The target is thymidylate kinase (dtmk-1) from Caenorhabditis elegans: MATDQKRGLLIVFEGLDRSGKSTQAKRLVESINKKSTESGDASSSPSAVLQAFPDRSSSIGKLIDQYLRKEIDMDEHALHLLFSADRFSKNQMIRDNIAKGIDVICDRYCYSGVAYSLAKGLPEQWVRSSDVGLPKPDAVLFFDVSPEVAAQRGGFGEERLETATIQQKVAAVMPTLRDDAYWKTVNADGDLDSVEKNVFRIYENLDREKPFESLEKI

The starting binder is an antibody Fv, its heavy chain (HC) and light chain (LC) each numbered sequentially: VH: QITLKESGPTLVKPTQTLTLTCTVSGFSLSSYGVHWIRQPPGKALEWLGVIYSGGSTDYNAAFMSRLTITKDNSKNQVVLTMNNMDPVDTATYYCARKGYYGWGSYFDYWGQGTLVTVSS VL: DIQMTQSPSSLSASVGDRVTITCKASQDIYDYVAWYQQKPGKAPKLLIYDASRLETGVPDRFSGSGYGTDFTFTISSLQPEDIATYFCQQYDNYPLTFGQGTKLEIK

Computed backbone of the complex, before any changes:
Amino acid sequence: MATDQKRGLLIVFEGLDRSGKSTQAKRLVESINKKSTESGDASSSPSAVLQAFPDRSSSIGKLIDQYLRKEIDMDEHALHLLFSADRFSKNQMIRDNIAKGIDVICDRYCYSGVAYSLAKGLPEQWVRSSDVGLPKPDAVLFFDVSPEVAAQRGGFGEERLETATIQQKVAAVMPTLRDDAYWKTVNADGDLDSVEKNVFRIYENLDREKPFESLEKI
Amino acid sequence: QITLKESGPTLVKPTQTLTLTCTVSGFSLSSYGVHWIRQPPGKALEWLGVIYSGGSTDYNAAFMSRLTITKDNSKNQVVLTMNNMDPVDTATYYCARKGYYGWGSYFDYWGQGTLVTVSS
Amino acid sequence: DIQMTQSPSSLSASVGDRVTITCKASQDIYDYVAWYQQKPGKAPKLLIYDASRLETGVPDRFSGSGYGTDFTFTISSLQPEDIATYFCQQYDNYPLTFGQGTKLEIK
């Protein structure tokens, strides 16, 4: 039993495609682990881990990946539930890492699932219910990028959910999920290095005086 | 145009309950939390508490036993209720909105403030 | 509670002067400091957040600096419309706390 050990933090990165959030999630995990090594920590365990959703390497995630790459079609309710199932398949791993004092940085979470399904016109109460019971994040970093900056970045429109029409609807819905008790908005229009500095500053300010038993549920 | 406006009584007797309403415009209470701050005459501003966009609250420990903040998103109203008023509670009361970016609660828009005098 | 000690309490200066106001925090608050302007009878106005970031629409003669416990607010060339009370605020921990203010007058 670690008597003075603080639990890890669950930190979620959300934002539109081409917001730079996935790059920033990777950079944050690398920065946290680099600082841990520089402090002379003898442990071989990481101080932070990255968890992307959907997890395209899992059984559930491979099916989602086929849908996203336009290889199969799927009922929108079934798809919504598969995204939610993918998150729950990692629920215990997230909780175990947090209990060990390891930060979990999620690249997307239930807020993406809700926003995309609402953008498709699925009923709100039904859409929100499937993720009830997942651990509530300690912080959501929402990457706010202007349409002009997002359009200048490559790779847009290659997958099923990357059309301008869907992204516009998601952009309208995502702010309605915001709760400024734990959502932190990141101005993502700057270059990657300036955004990274801001992300790390937000991370440093997060409160770590929380016992494991205080991790709430969605 | 973003605005916040405090309304309510300007004179309250000791032991009475103060109720102030902050009416907001130009932004949604479902997207932004609203804070209450007061300034006693000639003294520094004092933070009272917040209601977040999701409806949870945080209060300054010095006031939490007699302070309640509630809201109605559809009416664009945030309500401060403060029990057992005392002459030392005489102050100008403000509501303010947390800024959009970054960590922490700095305030990008403030109401005009309303002076509440507590005397017999 | 984090105490914010602001100085000076009042200041008189001429148009065109460089004006400096300081805040000292009772503990390390990183760069979580905001600066406000409040003109008589008016609502406070945010000028600077995160110690040095200028709020949109604020003239660039206003600036801020500092990290840790010592923070500085500067008006590079004082203008007649800058008559106001200026105050700092920390937002590192609850309760949020404010400096007592600096009343700026132009002579």

All structures and binding outcomes here are predictions from a model, not measurements.

What happens when the swap LC D31E lengthens an acidic side chain in CDR-L1?

Result: The variant is far superior by the score and becomes the current lead. LC Asp31 forms a salt bridge with target Arg201, and Glu31 keeps it. Since the charge is unchanged, the extra methylene may let the carboxylate meet this helix arginine at a more comfortable distance or angle in these surroundings.

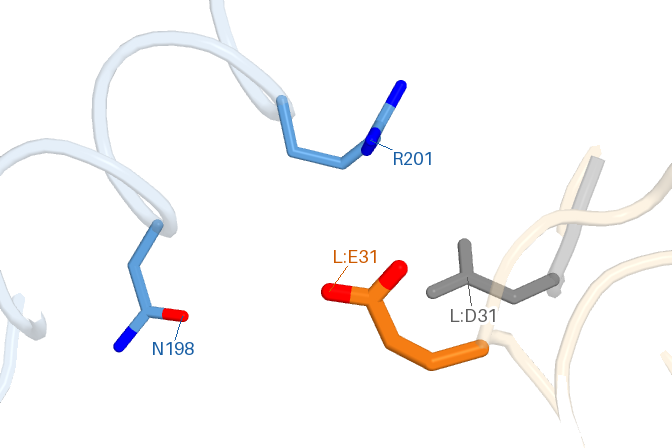
LC D31E beside target Asn198 and Arg201, with the old side chain gray, the new one orange and target residues blue. Only one of the repeated predictions is pictured each time, with dashes for its possible hydrogen bonds; the text counts only contacts that most of the models share.

How does the current lead respond to HC S31T with LC E31D/R53N?

Result: It yields a variant that is inferior by the score. HC Thr31 keeps the serine's backbone hydrogen bond to target Arg178, and LC Asp31 still pairs with target Arg201. In CDR-L2, LC Asn53 gives up the arginine's glancing contact with target Asn198. Undoing the glutamate is a plausible cost, though the three effects cannot be separated.

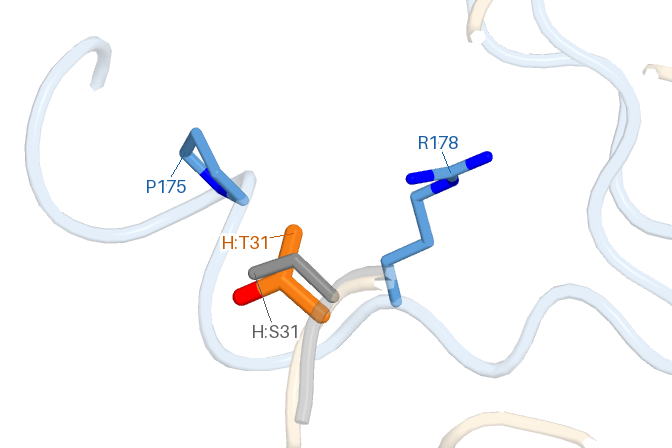
HC S31T with target Pro175 and Arg178.

Suppose the threonine goes into CDR-H2, as HC S53T with LC E31D/R53N?

Result: By the score, this is far inferior to the current lead. HC Ser53 hydrogen-bonds to target Asp180 through both side chain and backbone, whereas the variant cannot be placed reliably on the target. The same LC swaps allowed a defined complex before, which suggests that threonine's branching methyl fits poorly against this target loop.

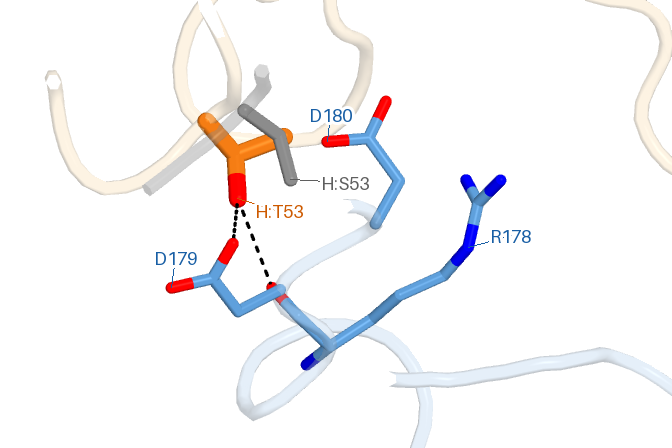
HC S53T with target Arg178, Asp179 and Asp180.

What about HC S105A in CDR-H3, again with LC E31D/R53N?

Result: This one is probably inferior by the score, and it is not kept. Neither serine nor alanine at HC 105 has a lasting contact with the target. The salt bridge to target Arg201 survives with the shorter acid, and the faint touch on target Asn198 goes, so the contacts explain little.

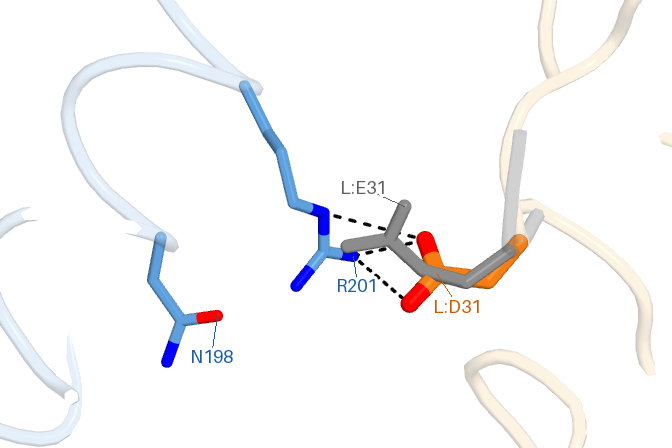
LC E31D with target Asn198 and Arg201.

Where does HC S28T in CDR-H1, combined with LC E31D/R53N, land?

Result: It comes out inferior by the score, leaving the current lead in place. HC 28 has no stable target partner before or after, and LC 53 no longer grazes target Asn198. LC Asp31 both rests against target Arg201 and pairs with its charge. Elsewhere, HC Tyr100 loses its backbone hydrogen bond to target Thr185, which may loosen CDR-H3 on that strand.

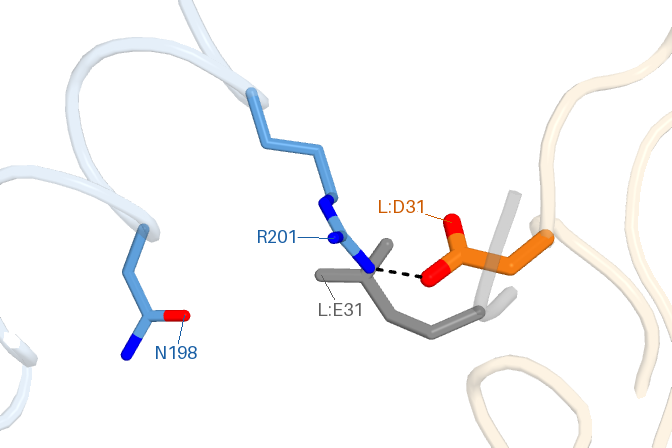
Target Asn198 and Arg201 around the LC E31D swap.

What does LC R53N do alone, with LC Glu31 left in place?

Result: The single swap is superior by the score and joins the current lead. LC Arg53 only brushes target Asn198, and Asn53 has no persistent contact. The gains appear elsewhere, at target Arg208: LC Tyr30 settles against it and LC Asp92 forms a salt bridge with it. Removing a positive charge may help the light chain approach a surface bearing arginines. The earlier setbacks therefore more likely stem from the swaps that accompanied this one.

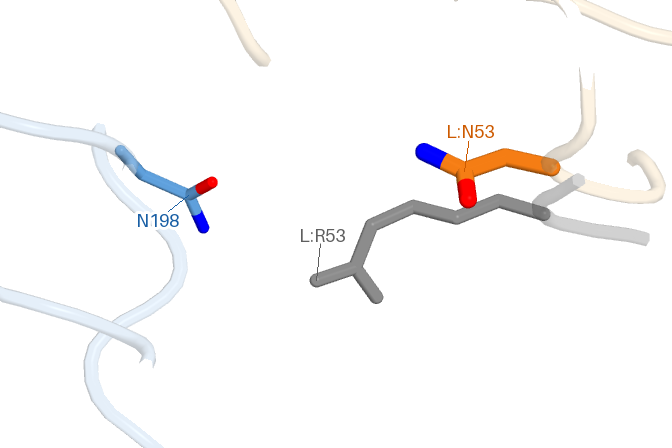
LC R53N with target Asn198.

How does HC Y106H in CDR-H3 fare together with LC E31D?

Result: The pair is inferior by the score and is set aside. Neither ring at HC 106 holds the target. LC Asp31 retains the salt bridge to target Arg201 but lacks the glutamate's close packing. Target Asp144 passes from HC Tyr100 to HC Tyr101, and HC Ser31 loses its hydrogen bond to the backbone of target Pro175. A new salt bridge from HC Asp58 to target Lys210 apparently does not compensate.

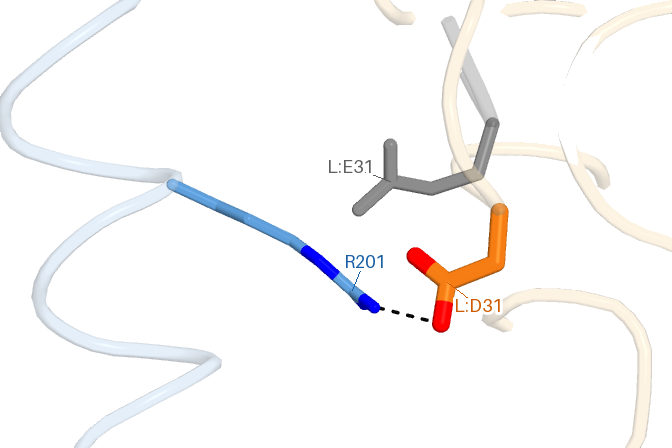
LC E31D with target Arg201.

What if CDR-H1 receives an amide, HC S31N, alongside LC E31D?

Result: The variant proves far inferior by the score. The HC Ser31 bond to the backbone of target Pro175 gives way to one from the Asn31 backbone to target Arg178, and HC Tyr101 leaves target Val186. LC Asp31 no longer holds target Arg201, while LC Tyr30 and Asp92 release target Arg208. This retreat of the light chain may explain the size of the drop, though neither swap is isolated.

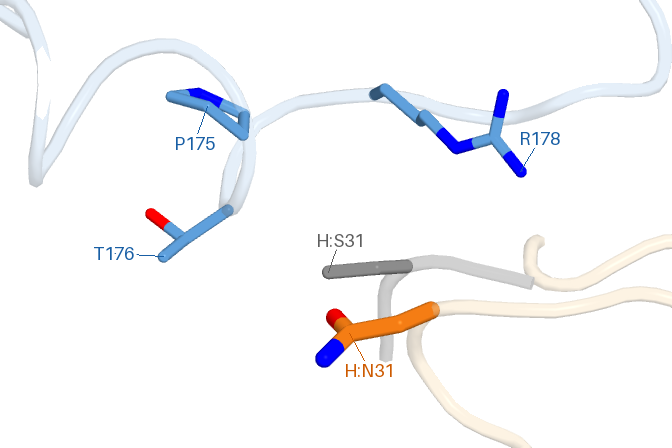
HC S31N with target Pro175, Thr176 and Arg178.

What follows from LC E31D/D50Y, which puts an aromatic ring in CDR-L2?

Result: Against the current lead, it is far inferior by the score. LC 50 makes no regular target contact as either residue, and LC Asp31 keeps both packing and charge pairing with target Arg201. The losses lie in the heavy chain: HC Ser31 and Ser53 lose hydrogen bonds to the backbones of target Pro175 and Arg178, respectively, and HC Tyr100 stops leaning on target Asp144. The bulky ring may shift how the Fv sits.

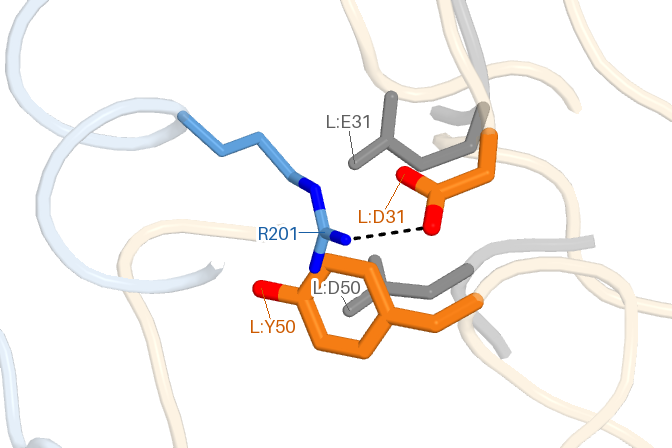
LC E31D/D50Y with target Arg201.

How does an added acid in CDR-H3, HC G99D, play out with LC E31D?

Result: The outcome is inferior by the score, so the current lead stands. HC Gly99 just reaches target Arg178, but Asp99 forms no salt bridge there: a nearby opposite charge does not guarantee a pair. HC Tyr100 loses hydrogen bonds to target Asp144 and Thr185, HC Ser31 loses its bond to target Pro175, and LC 31 keeps only its salt bridge. HC Tyr101 picks up target Asp144 and HC Trp103 meets target Arg201, suggesting that the loop rearranges without its flexible glycine.

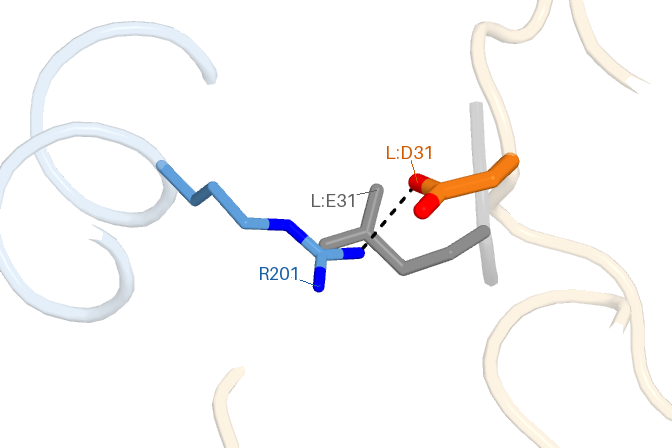
The LC E31D swap next to target Arg201.

What comes of a broader change, HC H35N/S105D with LC E31D/D50E/Y91H?

Result: This combination is superior by the score, and all five swaps pass into the current lead. HC 35, HC 105 and LC 91 have no sustained target contact before or after. LC Asp31 keeps the salt bridge to target Arg201 without the packing, while the longer LC Glu50 just reaches that arginine.

HC Lys98 now lies against target Asp180, HC Tyr101 takes over target Asp144 from HC Tyr100, and HC Trp103 loses a backbone hydrogen bond to target Lys184. The tyrosine handover also occurs in inferior variants, so it is not a sufficient explanation. The swaps may reshape the support beneath the loops, and in this company glutamate at LC 31 is dispensable.

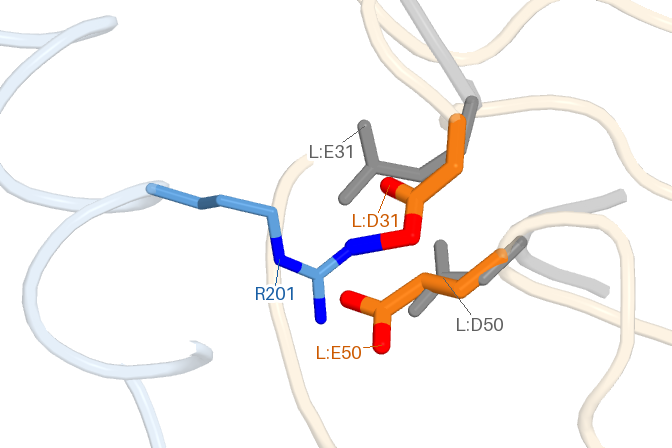
LC E31D/D50E with target Arg201.

Where does LC E50D/N53Y/L96W, with two new aromatic side chains, leave the design?

Result: It is about level by the score, and the current lead is retained. Shortening LC 50 removes a slight contact with target Arg201, LC Tyr53 adds one with target Asn198, and LC 96 gains no firm partner. HC Lys98 loses a hydrogen bond to the backbone of target Asp180 but also escapes the like charge of target Lys184. These small effects may cancel.

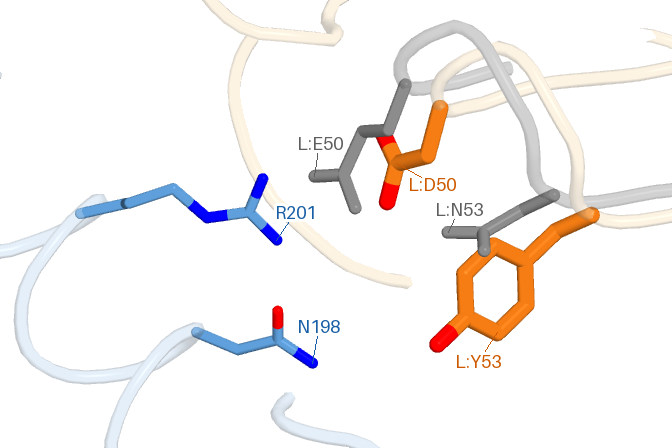
LC E50D/N53Y with target Asn198 and Arg201.

What happens when three tyrosines are exchanged, in HC Y52I/Y101T with LC Y30H?

Result: The design is far inferior by the score, and no dependable binding mode is predicted. In the current lead, HC Tyr52 covers target Asp180 and Ala181, while HC Tyr101 hydrogen-bonds to target Asp144 and spreads across target Thr185, Val186 and Asn187. LC Tyr30 merely skims target Glu204 and Asn205. Smaller, branched side chains cannot supply a ring's broad face, so the HC swaps are the likelier culprits, although neither is tested alone.

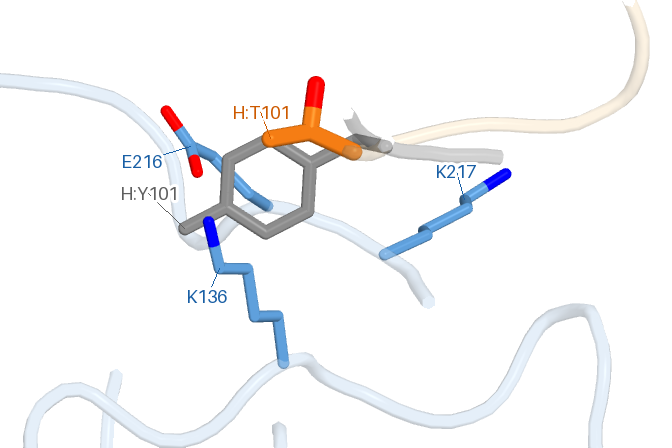
HC Y101T, with the previous binder overlaid on the new pose, near target Lys136, Glu216 and Lys217.

How about HC S53Q/W103A with LC D28E?

Result: By the score this variant is inferior, and it is dropped. HC Gln53 still hydrogen-bonds to target Asp180 but lacks the serine's bond to the backbone of target Arg178. HC Ala103 touches target Lys184 and Ile202 yet falls short of Asn205 and Leu206, which the tryptophan also covers. LC 28 remains uninvolved.

HC Ser31, Gly33 and Lys98 lose hydrogen bonds too, while HC Gly54 gains one to target Lys217 and HC Tyr100 returns to target Asp144. Less buried nonpolar surface and a disturbed polar network could both contribute.

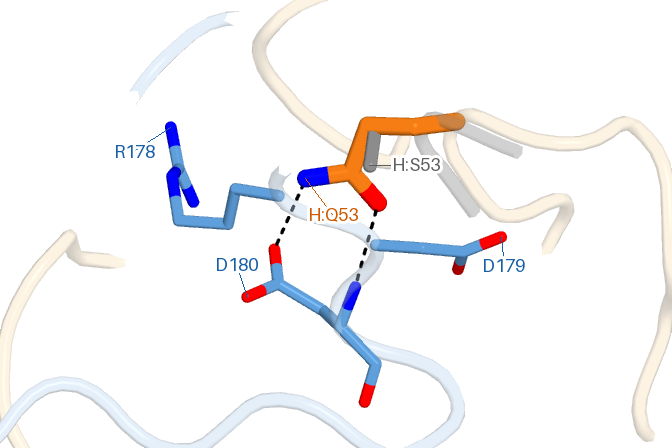
HC S53Q with target Arg178, Asp179 and Asp180.

What is the effect of HC D58R with LC E50D/D92N/N93D/L96W, changes centred on CDR-L3?

Result: The variant is slightly superior by the score and takes over as the current lead. LC Asn92 preserves the aspartate's hydrogen bond to target Asn205, which needs no charge. HC 58, LC 93 and LC 96 have no settled target partner in either form. LC 50 withdraws from target Arg201 as LC Tyr30 comes to rest on it, and HC Lys98 again sheds both its bond to target Asp180 and its closeness to target Lys184. The small gain cannot be assigned to one swap.

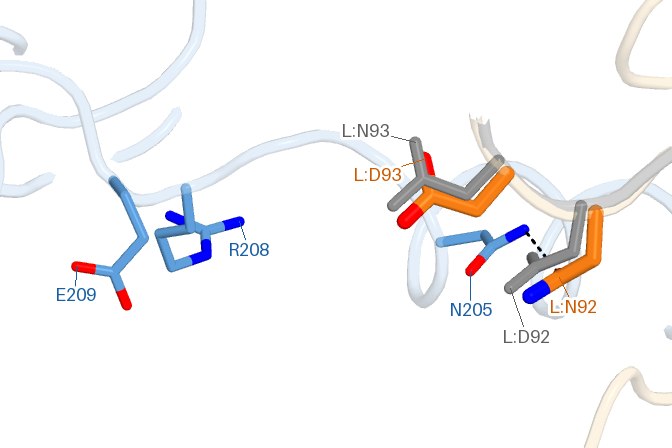
LC D92N/N93D with target Asn205, Arg208 and Glu209.

What does HC G33K do, placing a positive side chain in CDR-H1?

Result: This lone swap is far inferior by the score. HC Gly33 hydrogen-bonds through its backbone to target Asp180, and with lysine there is no trustworthy docked structure. Although the charges look complementary, the backbone's close approach probably leaves no room for a long side chain.

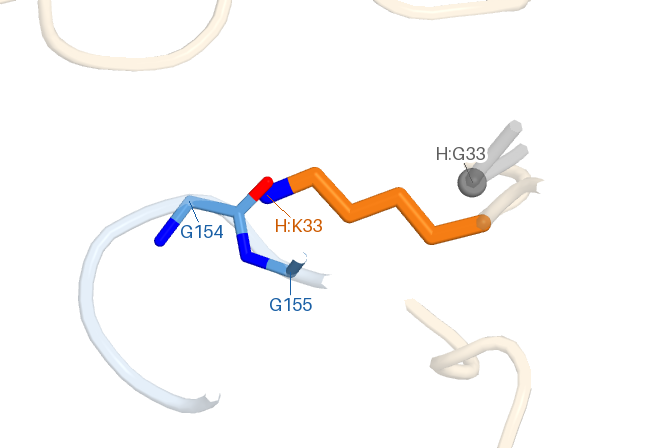
HC G33K, with the previous binder overlaid on the new pose, near target Gly154 and Gly155.

And a charge reversal in CDR-L3, LC D93K?

Result: The two designs are about equal by the score, so the current lead stays. Neither the acid nor the lysine engages the target consistently, which is probably why the charge matters little. HC Tyr101 loses its packing against target Asp144 at no evident cost.

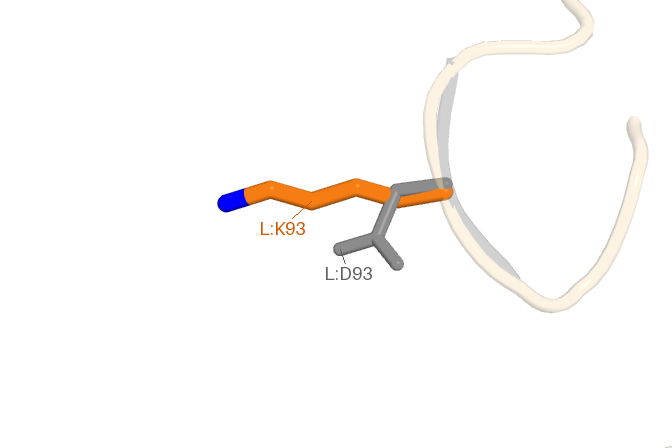
LC D93K, with no target residue near enough to draw.

What if a neighbouring hydroxyl is removed as well, in LC D93K/Y94F?

Result: The design is essentially unchanged by the score, and neither swap is adopted. Both positions lack a stable target contact before and after, and HC Tyr101 again eases its packing on target Asp144. The hydroxyl of LC Tyr94 appears to add little here.

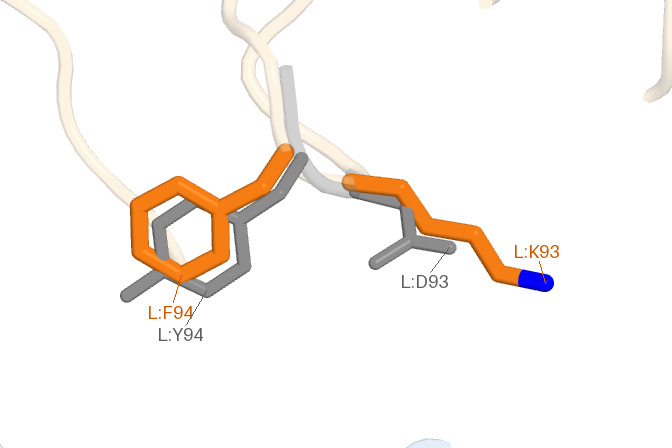
LC D93K/Y94F, with no target residue near enough to draw.

The best design overall is far superior to the start by the score, and its interface is predicted with confidence. It carries HC H35N/D58R/S105D and LC R53N/Y91H/D92N/N93D/L96W, with LC 31 and LC 50 back at their original aspartates.

Its sequence is: VH: QITLKESGPTLVKPTQTLTLTCTVSGFSLSSYGVNWIRQPPGKALEWLGVIYSGGSTRYNAAFMSRLTITKDNSKNQVVLTMNNMDPVDTATYYCARKGYYGWGDYFDYWGQGTLVTVSS VL: DIQMTQSPSSLSASVGDRVTITCKASQDIYDYVAWYQQKPGKAPKLLIYDASNLETGVPDRFSGSGYGTDFTFTISSLQPEDIATYFCQQHNDYPWTFGQGTKLEIK

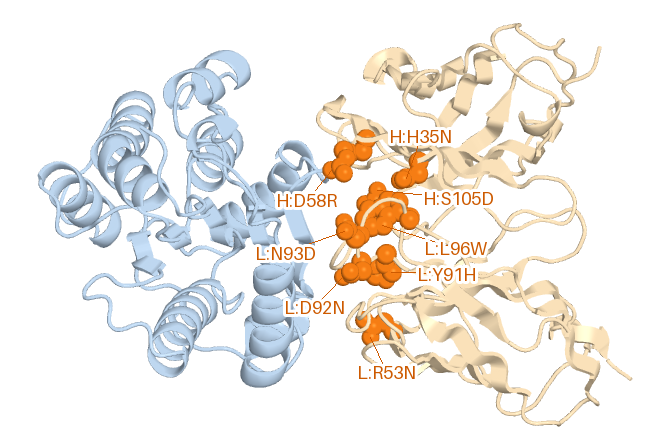
The whole final complex, with the target pale blue, the binder pale orange and side chains that differ from the start as orange spheres.

What, then, does this target want from a binder? At the target loop from Arg178 to Ala181, the predictions favor small residues that hydrogen-bond at close range, namely HC Ser31, Gly33, Ser53 and Gly54, with HC Tyr52 and Lys98 lying against target Asp180. Along the target strand around Thr185, they favor the aromatic faces of HC Tyr100 and Tyr101 and the backbone pairing of HC Gly102. The large ring of HC Trp103 spans from that strand to target Ile202, Asn205 and Leu206.

On the target helix, the predictions favor an acid at LC 31 for target Arg201, flanked by LC Tyr30 and Tyr32, and a hydrogen-bonding residue at LC 92 for target Asn205. Glutamate at LC 31 helps in the starting background, while aspartate serves in the best design. Neutral asparagine is preferred to arginine at LC 53, and LC 93 tolerates either charge.

The predictions disfavor lysine at HC 33 and, on the less direct evidence of combined swaps, larger residues at HC 31 or HC 53, an acid at HC 99, tyrosine at LC 50 and removal of the heavy chain's contacting rings. The gains in predicted binding come from keeping that core intact and adjusting the residues around it.